# Side-chain swaps in a minibinder against a DUF1330 protein

The target was a bacterial DUF1330 domain-containing protein.

Target sequence: MIETLVGLHVVDAEVYAEYRRRMTPLLQSVGGGFRYDFEISQTLKAETPETINRLFIITFPNPKAREEFFKDSTYLEIKQALFERGVAATTIIAEYSRGSENQSEEEANSTRS

Starting binder sequence: HHHDYSGLSKEEKNRIFEQQEDRFERIRRKLKRQEEEGDYEEEEEVERETESFMEMMEDLFRAKKKTIPLRRENLANMSFEDLYFLYQL

All structures and binding effects described here were predicted by computation; none was measured in a laboratory.

## Step 1: L89P

The binder's last residue, L89, lay against the target's F70 and I92 and hydrogen-bonded through its backbone to target K79. Swapping it for proline was predicted to be deleterious, and the variant had no reliable placement on the target. Proline's ring probably restricted the backbone and lacked the reach to cover those two nonpolar side chains.

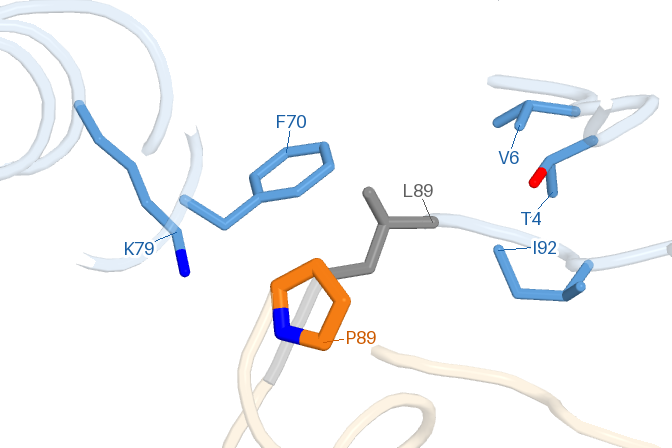
L89P, with the old side chain in gray, the new one in orange, and target residues including F70, K79 and I92 in blue. Throughout, dashed lines are the polar contacts of just the one model drawn; the text follows the consensus of the predictions, so the two can differ.

## Step 2: L89D

The same leucine, beside target F70 and I92 in the starting design, next became aspartate. Predicted affinity fell, again without a well-defined complex. Aspartate branches much as leucine does, so the likely difficulty was the cost of stripping water from a charged group against a hydrophobic surface.

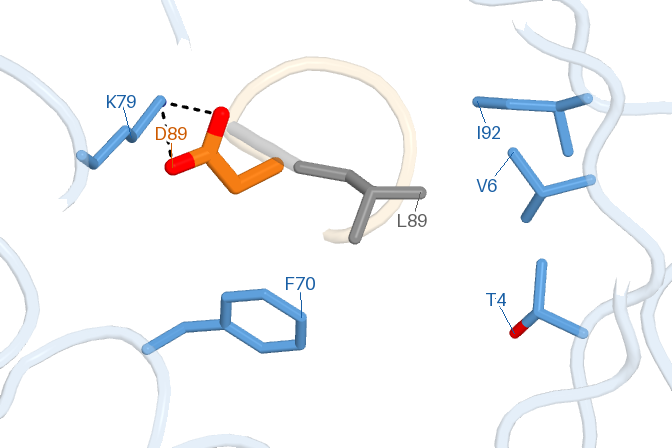
L89D beside the target's V6, F70, K79 and I92.

## Step 3: F85S+L86I

In the binder's third helix, F85 rested on target R66 and F70, and L86 on target I92 and E95. Changing them to serine and isoleucine gave a poorer predicted binder whose contacts could not be assigned. Serine removed a broad aromatic face, while isoleucine branches close to the backbone and suits a helix less well than leucine. Either could have been responsible.

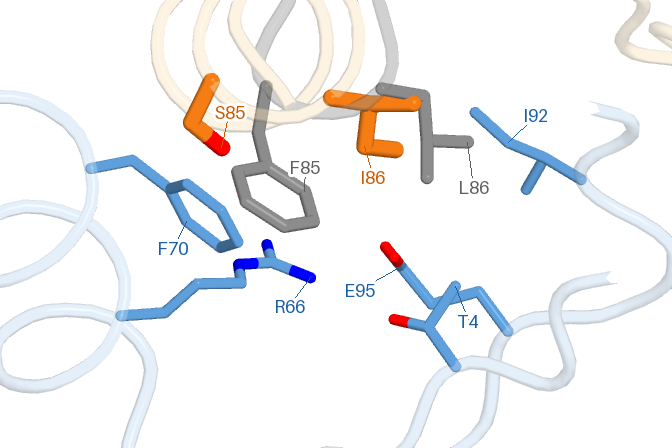
F85S+L86I with target residues R66, F70, I92 and E95.

## Step 4: F61E+K65W

Glutamate replaced binder F61, which touched target I92 from the second helix. Tryptophan replaced K65, a binder loop residue whose backbone hydrogen-bonded to that of target T90. The modelled interaction got weaker, and its geometry became uncertain. A charge next to I92 was a plausible cause, although the bulky tryptophan might also have disturbed the loop.

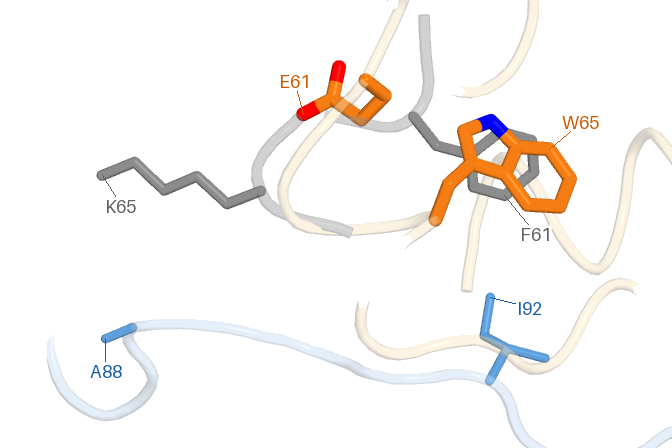
F61E+K65W laid onto the earlier design's pose, near target A88 and I92.

## Step 5: L86I+Q88N

Binder L86, the neighbor of target I92 and E95, became isoleucine, and Q88, whose backbone bonded to target K79, was shortened to asparagine. The result was a predicted loss, with no dependable structure to explain it. Both new residues favor helices less than the old ones, which may have loosened the end of the third helix.

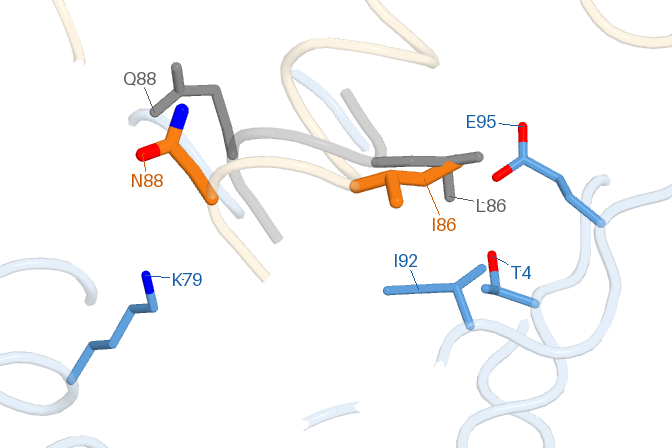
L86I+Q88N among the target's T4, K79, I92 and E95.

## Step 6: K65S+E81L+L89F

Of these three binder positions, K65 paired with the backbone of target T90, E81 had no steady partner, and L89 met target F70, I92 and K79. Introducing serine, leucine and phenylalanine, respectively, lowered predicted affinity and left the binding mode unresolved. Phenylalanine kept position 89 hydrophobic, so shape may have mattered there too, but the accompanying swaps prevented a firm conclusion.

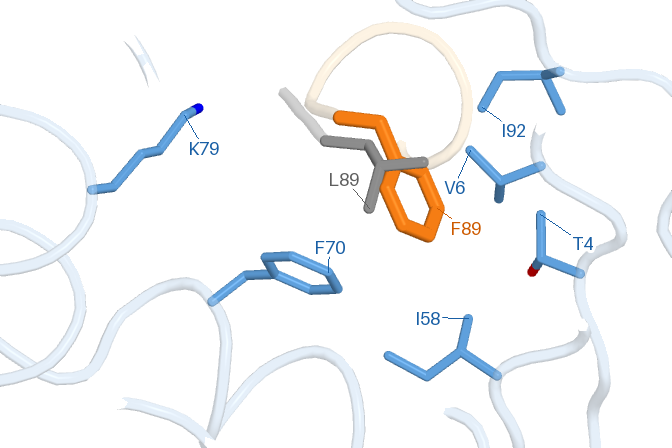
L89F with target residues including V6, I58, F70 and I92.

## Step 7: E81L+L86I+Q88N

Leucine at the binder's unengaged E81 was combined with the swaps of step 5, at L86 (against target I92 and E95) and Q88 (bonded to target K79). This set was predicted to be deleterious relative to the starting design. No trustworthy arrangement emerged, and the added hydrophobic side chain evidently did not make up for the other two changes.

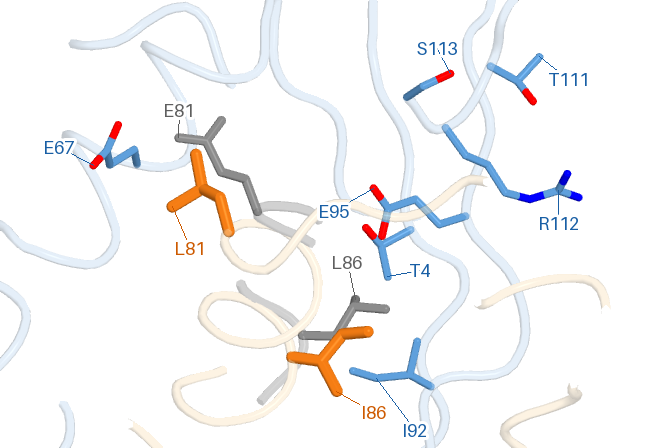
E81L and L86I, drawn with target residues including E67, I92 and E95.

## Step 8: I68L+E81K+F85N

The binder loop's I68, which leaned on target I92, became leucine. E81, lacking a regular contact, reversed its charge to lysine, and F85, on target R66 and F70, became asparagine. The variant was a poorer predicted binder and could not be positioned with confidence. Losing the ring at 85 was a likely contributor, and a lysine in the vicinity of target R66 may have added repulsion.

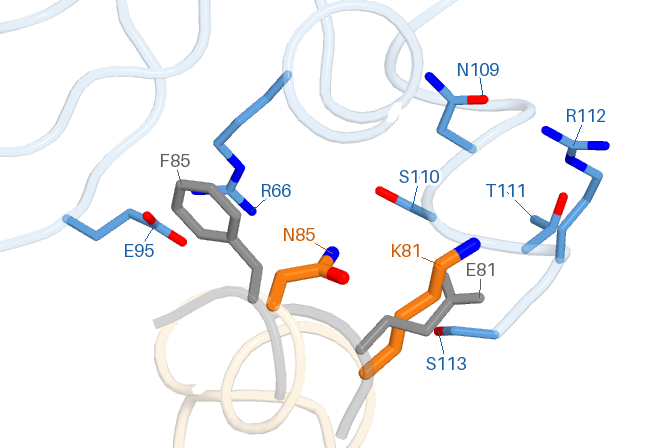
E81K and F85N with target residues including R66 and E95.

## Step 9: I68N+F85L

Asparagine took the place of binder I68 next to target I92, and leucine that of F85 next to target R66 and F70. Predicted affinity dropped, and the new contacts remained undetermined. Both swaps reduced the nonpolar surface available to the target, which could account for the loss. The starting sequence was still the best design so far.

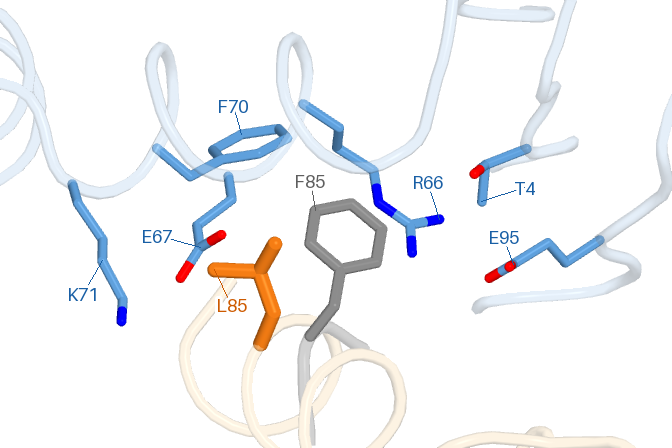
F85L near the target's R66, E67, F70 and E95.

## Step 10: N14Q+P69N

N14, in the binder's first helix, had no lasting target contact, while the loop residue P69 sat against target E47 and T48. Swapping them for glutamine and asparagine was predicted to be beneficial, and both were carried forward.

Q14 stayed out of the interface, but N69 formed a hydrogen bond to target E47. Asparagine can donate hydrogen bonds to a carboxylate, whereas proline has no donor at all. That made P69N the likelier source of the gain, though it was not tested alone.

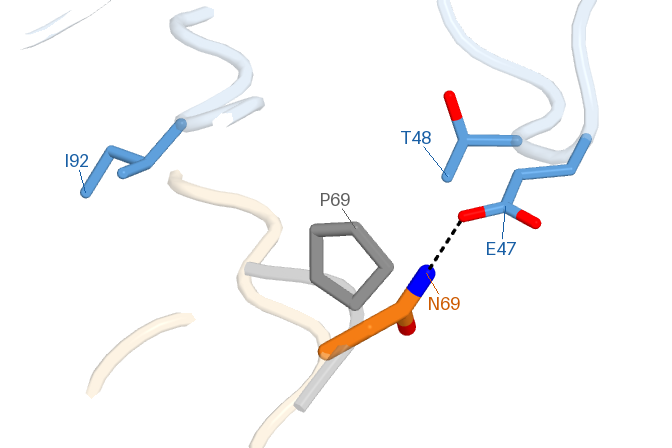
P69N beside target E47, T48 and I92.

## Step 11: M56L+M57I+Q88N

The binder's M56 and M57, second-helix residues without stable target contacts, became leucine and isoleucine. Q88, bonded through its backbone to target K79, became asparagine. The modelled interaction got stronger, making this the best design so far.

N88 kept the bond to K79, and L56 and I57 did not engage the target, but binder D82 now pressed against target E95. The methionine replacements may have adjusted the binder's internal packing, although no single swap could be credited. Since N88 was accommodated here, suspicion for steps 5 and 7 shifted toward L86I.

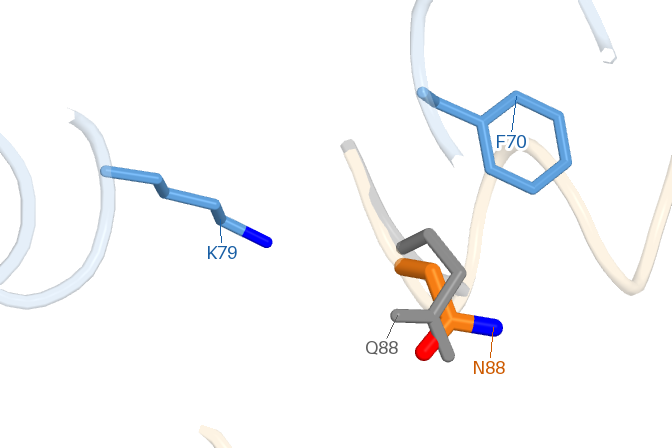
Q88N with the target's F70 and K79.

## Step 12: K65Q+R71Y+L86M

Glutamine replaced binder K65, the backbone partner of target T90; tyrosine replaced R71, which formed a salt bridge with target E47; and methionine replaced L86, on target I92 and E95. A large predicted loss followed.

Q65 and M86 preserved their predecessors' contacts, but Y71 only grazed E47, and binder I68 came away from target I92. The loss of the charge pair was the simplest explanation, perhaps compounded by looser packing around I92.

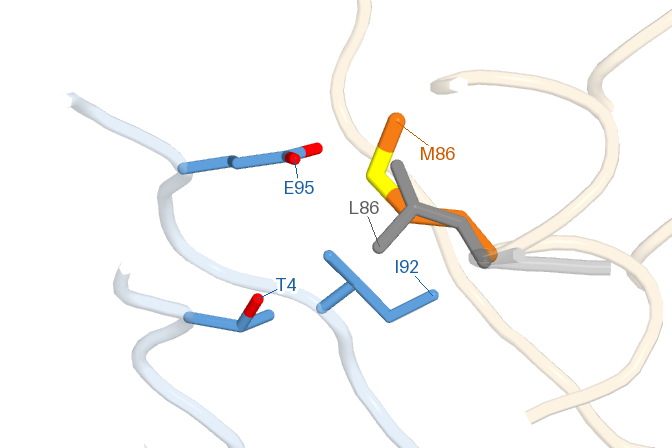
L86M next to target T4, I92 and E95.

## Step 13: F61W+K65H+D82Q

Binder F61, on target I92, grew to tryptophan, and K65, paired with target T90, became histidine. Glutamine replaced D82, which made a salt bridge with target R66 while lying against the like-charged target E95. Predicted affinity fell sharply, and no credible bound arrangement was found. Neutralizing position 82 may have cost more at R66 than it relieved at E95, or the larger ring may have crowded I92.

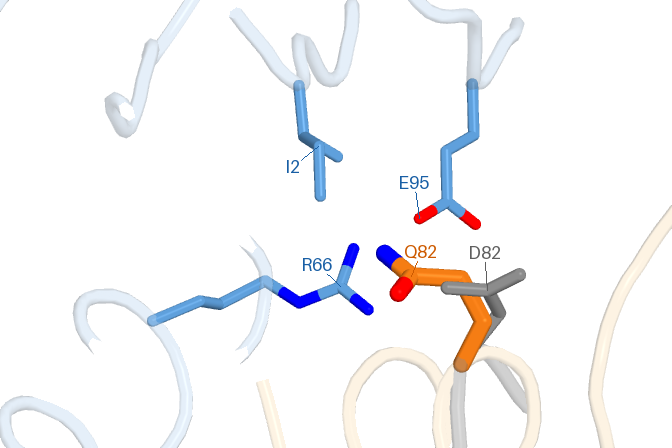
D82Q laid onto the earlier design's pose, with target I2, R66 and E95.

## Step 14: E81L+L86I+N88Q

Binder E81, which by now brushed target P63, R66 and E67, became leucine. L86, against target I92 and E95, became isoleucine, and N88, bonded to target K79, reverted to glutamine. This was a much poorer predicted binder, with an unsettled position on the target. Every variant containing L86I had lost ground, with either amide at 88. That suggested a poor fit for isoleucine at 86, although the swap was never isolated.

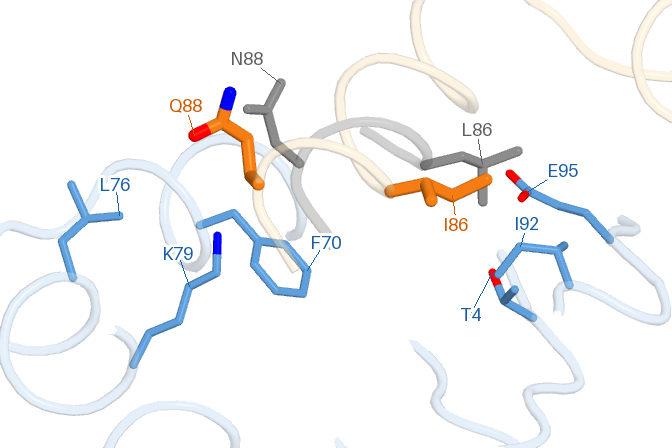
L86I and N88Q with target residues including F70, K79, I92 and E95.

## Step 15: E42D

E42 lay in a binder loop with no persistent target contact. Shortening it to aspartate weakened the modelled interaction. D42 did not engage the target either, and the only change noted at the interface was that binder D82 no longer rested on target E95. The contacts offered no clear explanation for this distant effect.

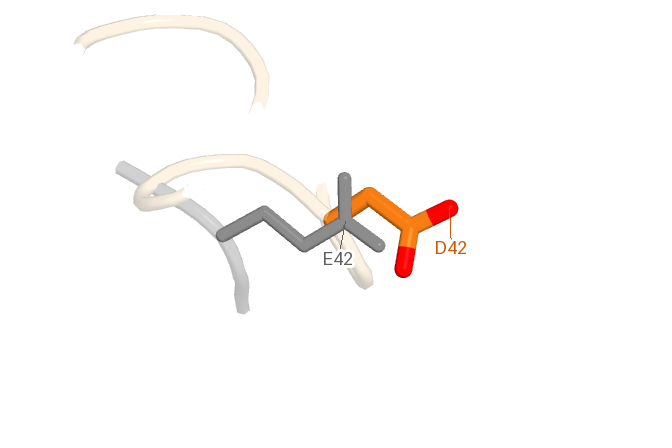
E42D, with no target residue close enough to be drawn.

## Step 16: F85D

Binder F85, which covered target R66 and F70, was swapped alone for aspartate. The change was predicted to be strongly deleterious, and the complex lost its definition. Whatever attraction a carboxylate offered R66, it apparently could not replace a ring lying against the arginine and F70. This agreed with the losses seen when serine, asparagine or leucine occupied position 85 alongside other swaps.

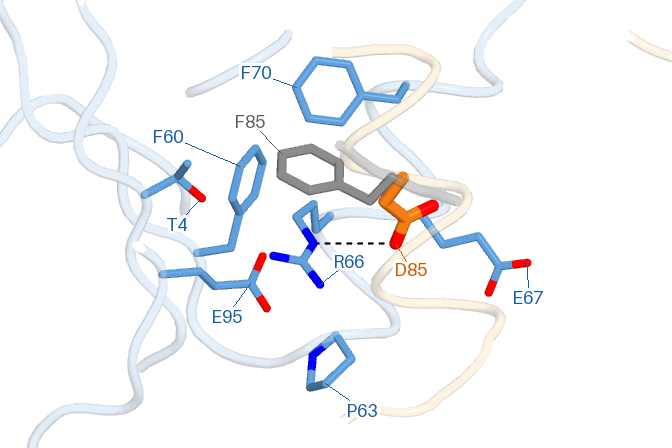
F85D among target residues including F60, R66, E67 and F70.

## Step 17: E73F

In the design from step 11, the binder loop's E73 had no steady partner on the target. Replacing it with phenylalanine brought a large predicted gain, and the variant became the best design so far.

F73 lay across I93, A94 and E95 on a target strand. Nearby, binder R72 gained packing and a salt bridge with target E47, and binder T67 settled against target E50, while binder D82 lost its packing on target E95. The ring probably buried an unused patch of surface and steadied the surrounding loop. Removing a negative charge near E95 may also have helped.

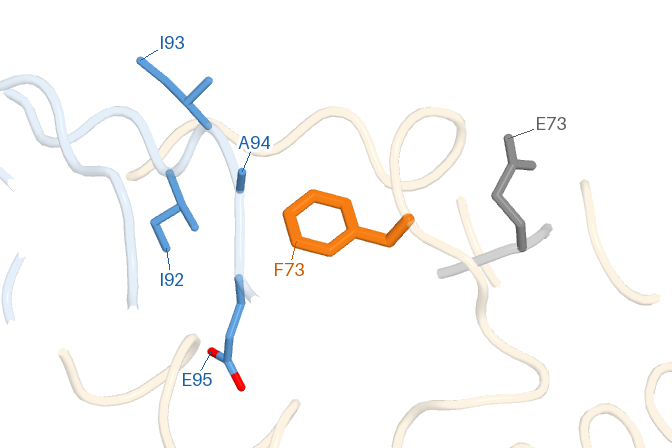
E73F with target I92, I93, A94 and E95, the old binder laid onto the new pose.

## Step 18: E21Q+E81L

Two binder glutamates lost their charge: E21, outside the interface in the first helix, became glutamine, and E81, in glancing contact with target R66, became leucine. Predicted affinity fell. Q21 remained unengaged, L81 still only skimmed R66, and binder T67 lost its packing on target E50. E81 may have offered some attraction to R66, consistent with the losses in every variant that replaced it, but the contacts did not settle the cause.

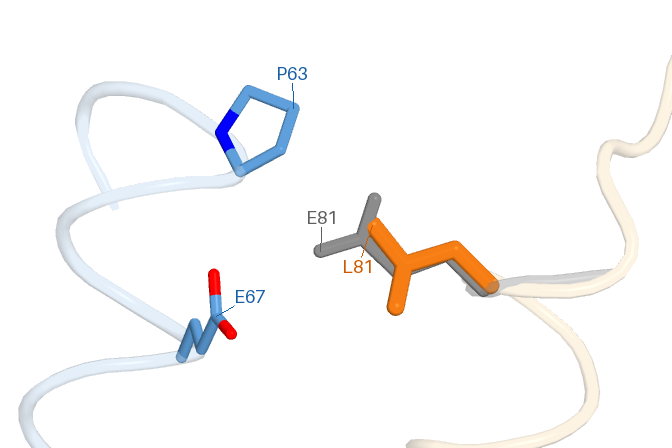
E81L near the target's P63 and E67.

## Step 19: R72M

Binder R72 lay along target E47 and formed a salt bridge with it. With methionine in its place, the modelled interaction got much weaker. M72 hardly reached E47. Methionine is long and flexible but uncharged, so this single swap suggested that arginine's positive end supplied much of its value.

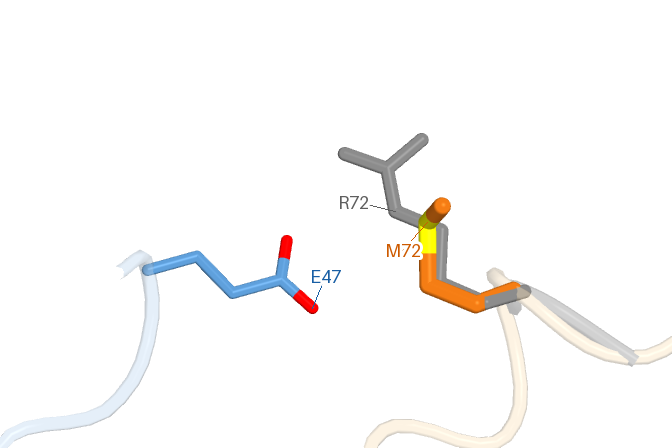
R72M beside target E47.

## The final design

The best design overall came from step 17 and carried N14Q+M56L+M57I+P69N+E73F+Q88N. It was a far better predicted binder than the starting design, with a confidently modelled interface.

Final binder sequence: HHHDYSGLSKEEKQRIFEQQEDRFERIRRKLKRQEEEGDYEEEEEVERETESFMELIEDLFRAKKKTINLRRFNLANMSFEDLYFLYNL

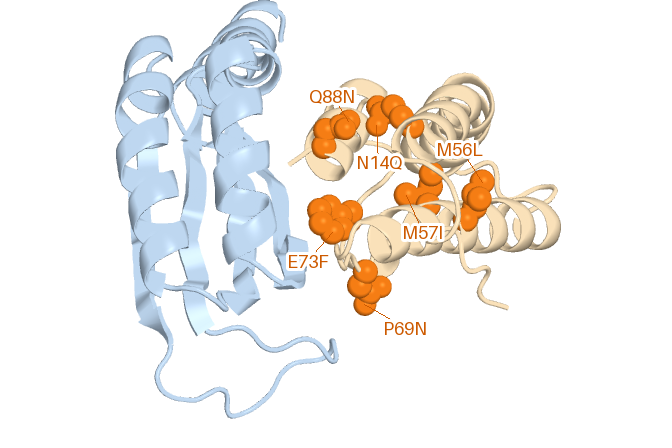
The whole final complex, with the target in pale blue, the binder in pale orange, and side chains that differ from the start as orange spheres.

## What the predictions favored

The predictions favored hydrophobic cover for the target's I92 and F70. Binder F61, I68, L86 and L89 gathered around I92, with L89 also reaching target V6 and F70, while binder F85 spanned target R66 and F70. Single swaps supported an aromatic ring at 85, leucine at 89, and phenylalanine at 73, which extended the interface over target I93 to E95.

Polar contacts surrounded this core. The backbones of binder K65 and T67 paired with the target strand carrying T90 and I92, T67 also bonded to target E50, and the backbones of binder N88 and L89 held target K79. Target E47 was best served by a hydrogen-bond donor at binder position 69 and a nearby arginine, initially R71 and finally R72. Binder D82 supplied the opposite charge for target R66.

The clearest things to avoid, by these predictions, were aspartate at 85 or 89, proline at 89, and loss of the positive charge at 72. Combined swaps argued more tentatively against isoleucine at 86 and against replacing binder F61, I68, R71, E81 or D82.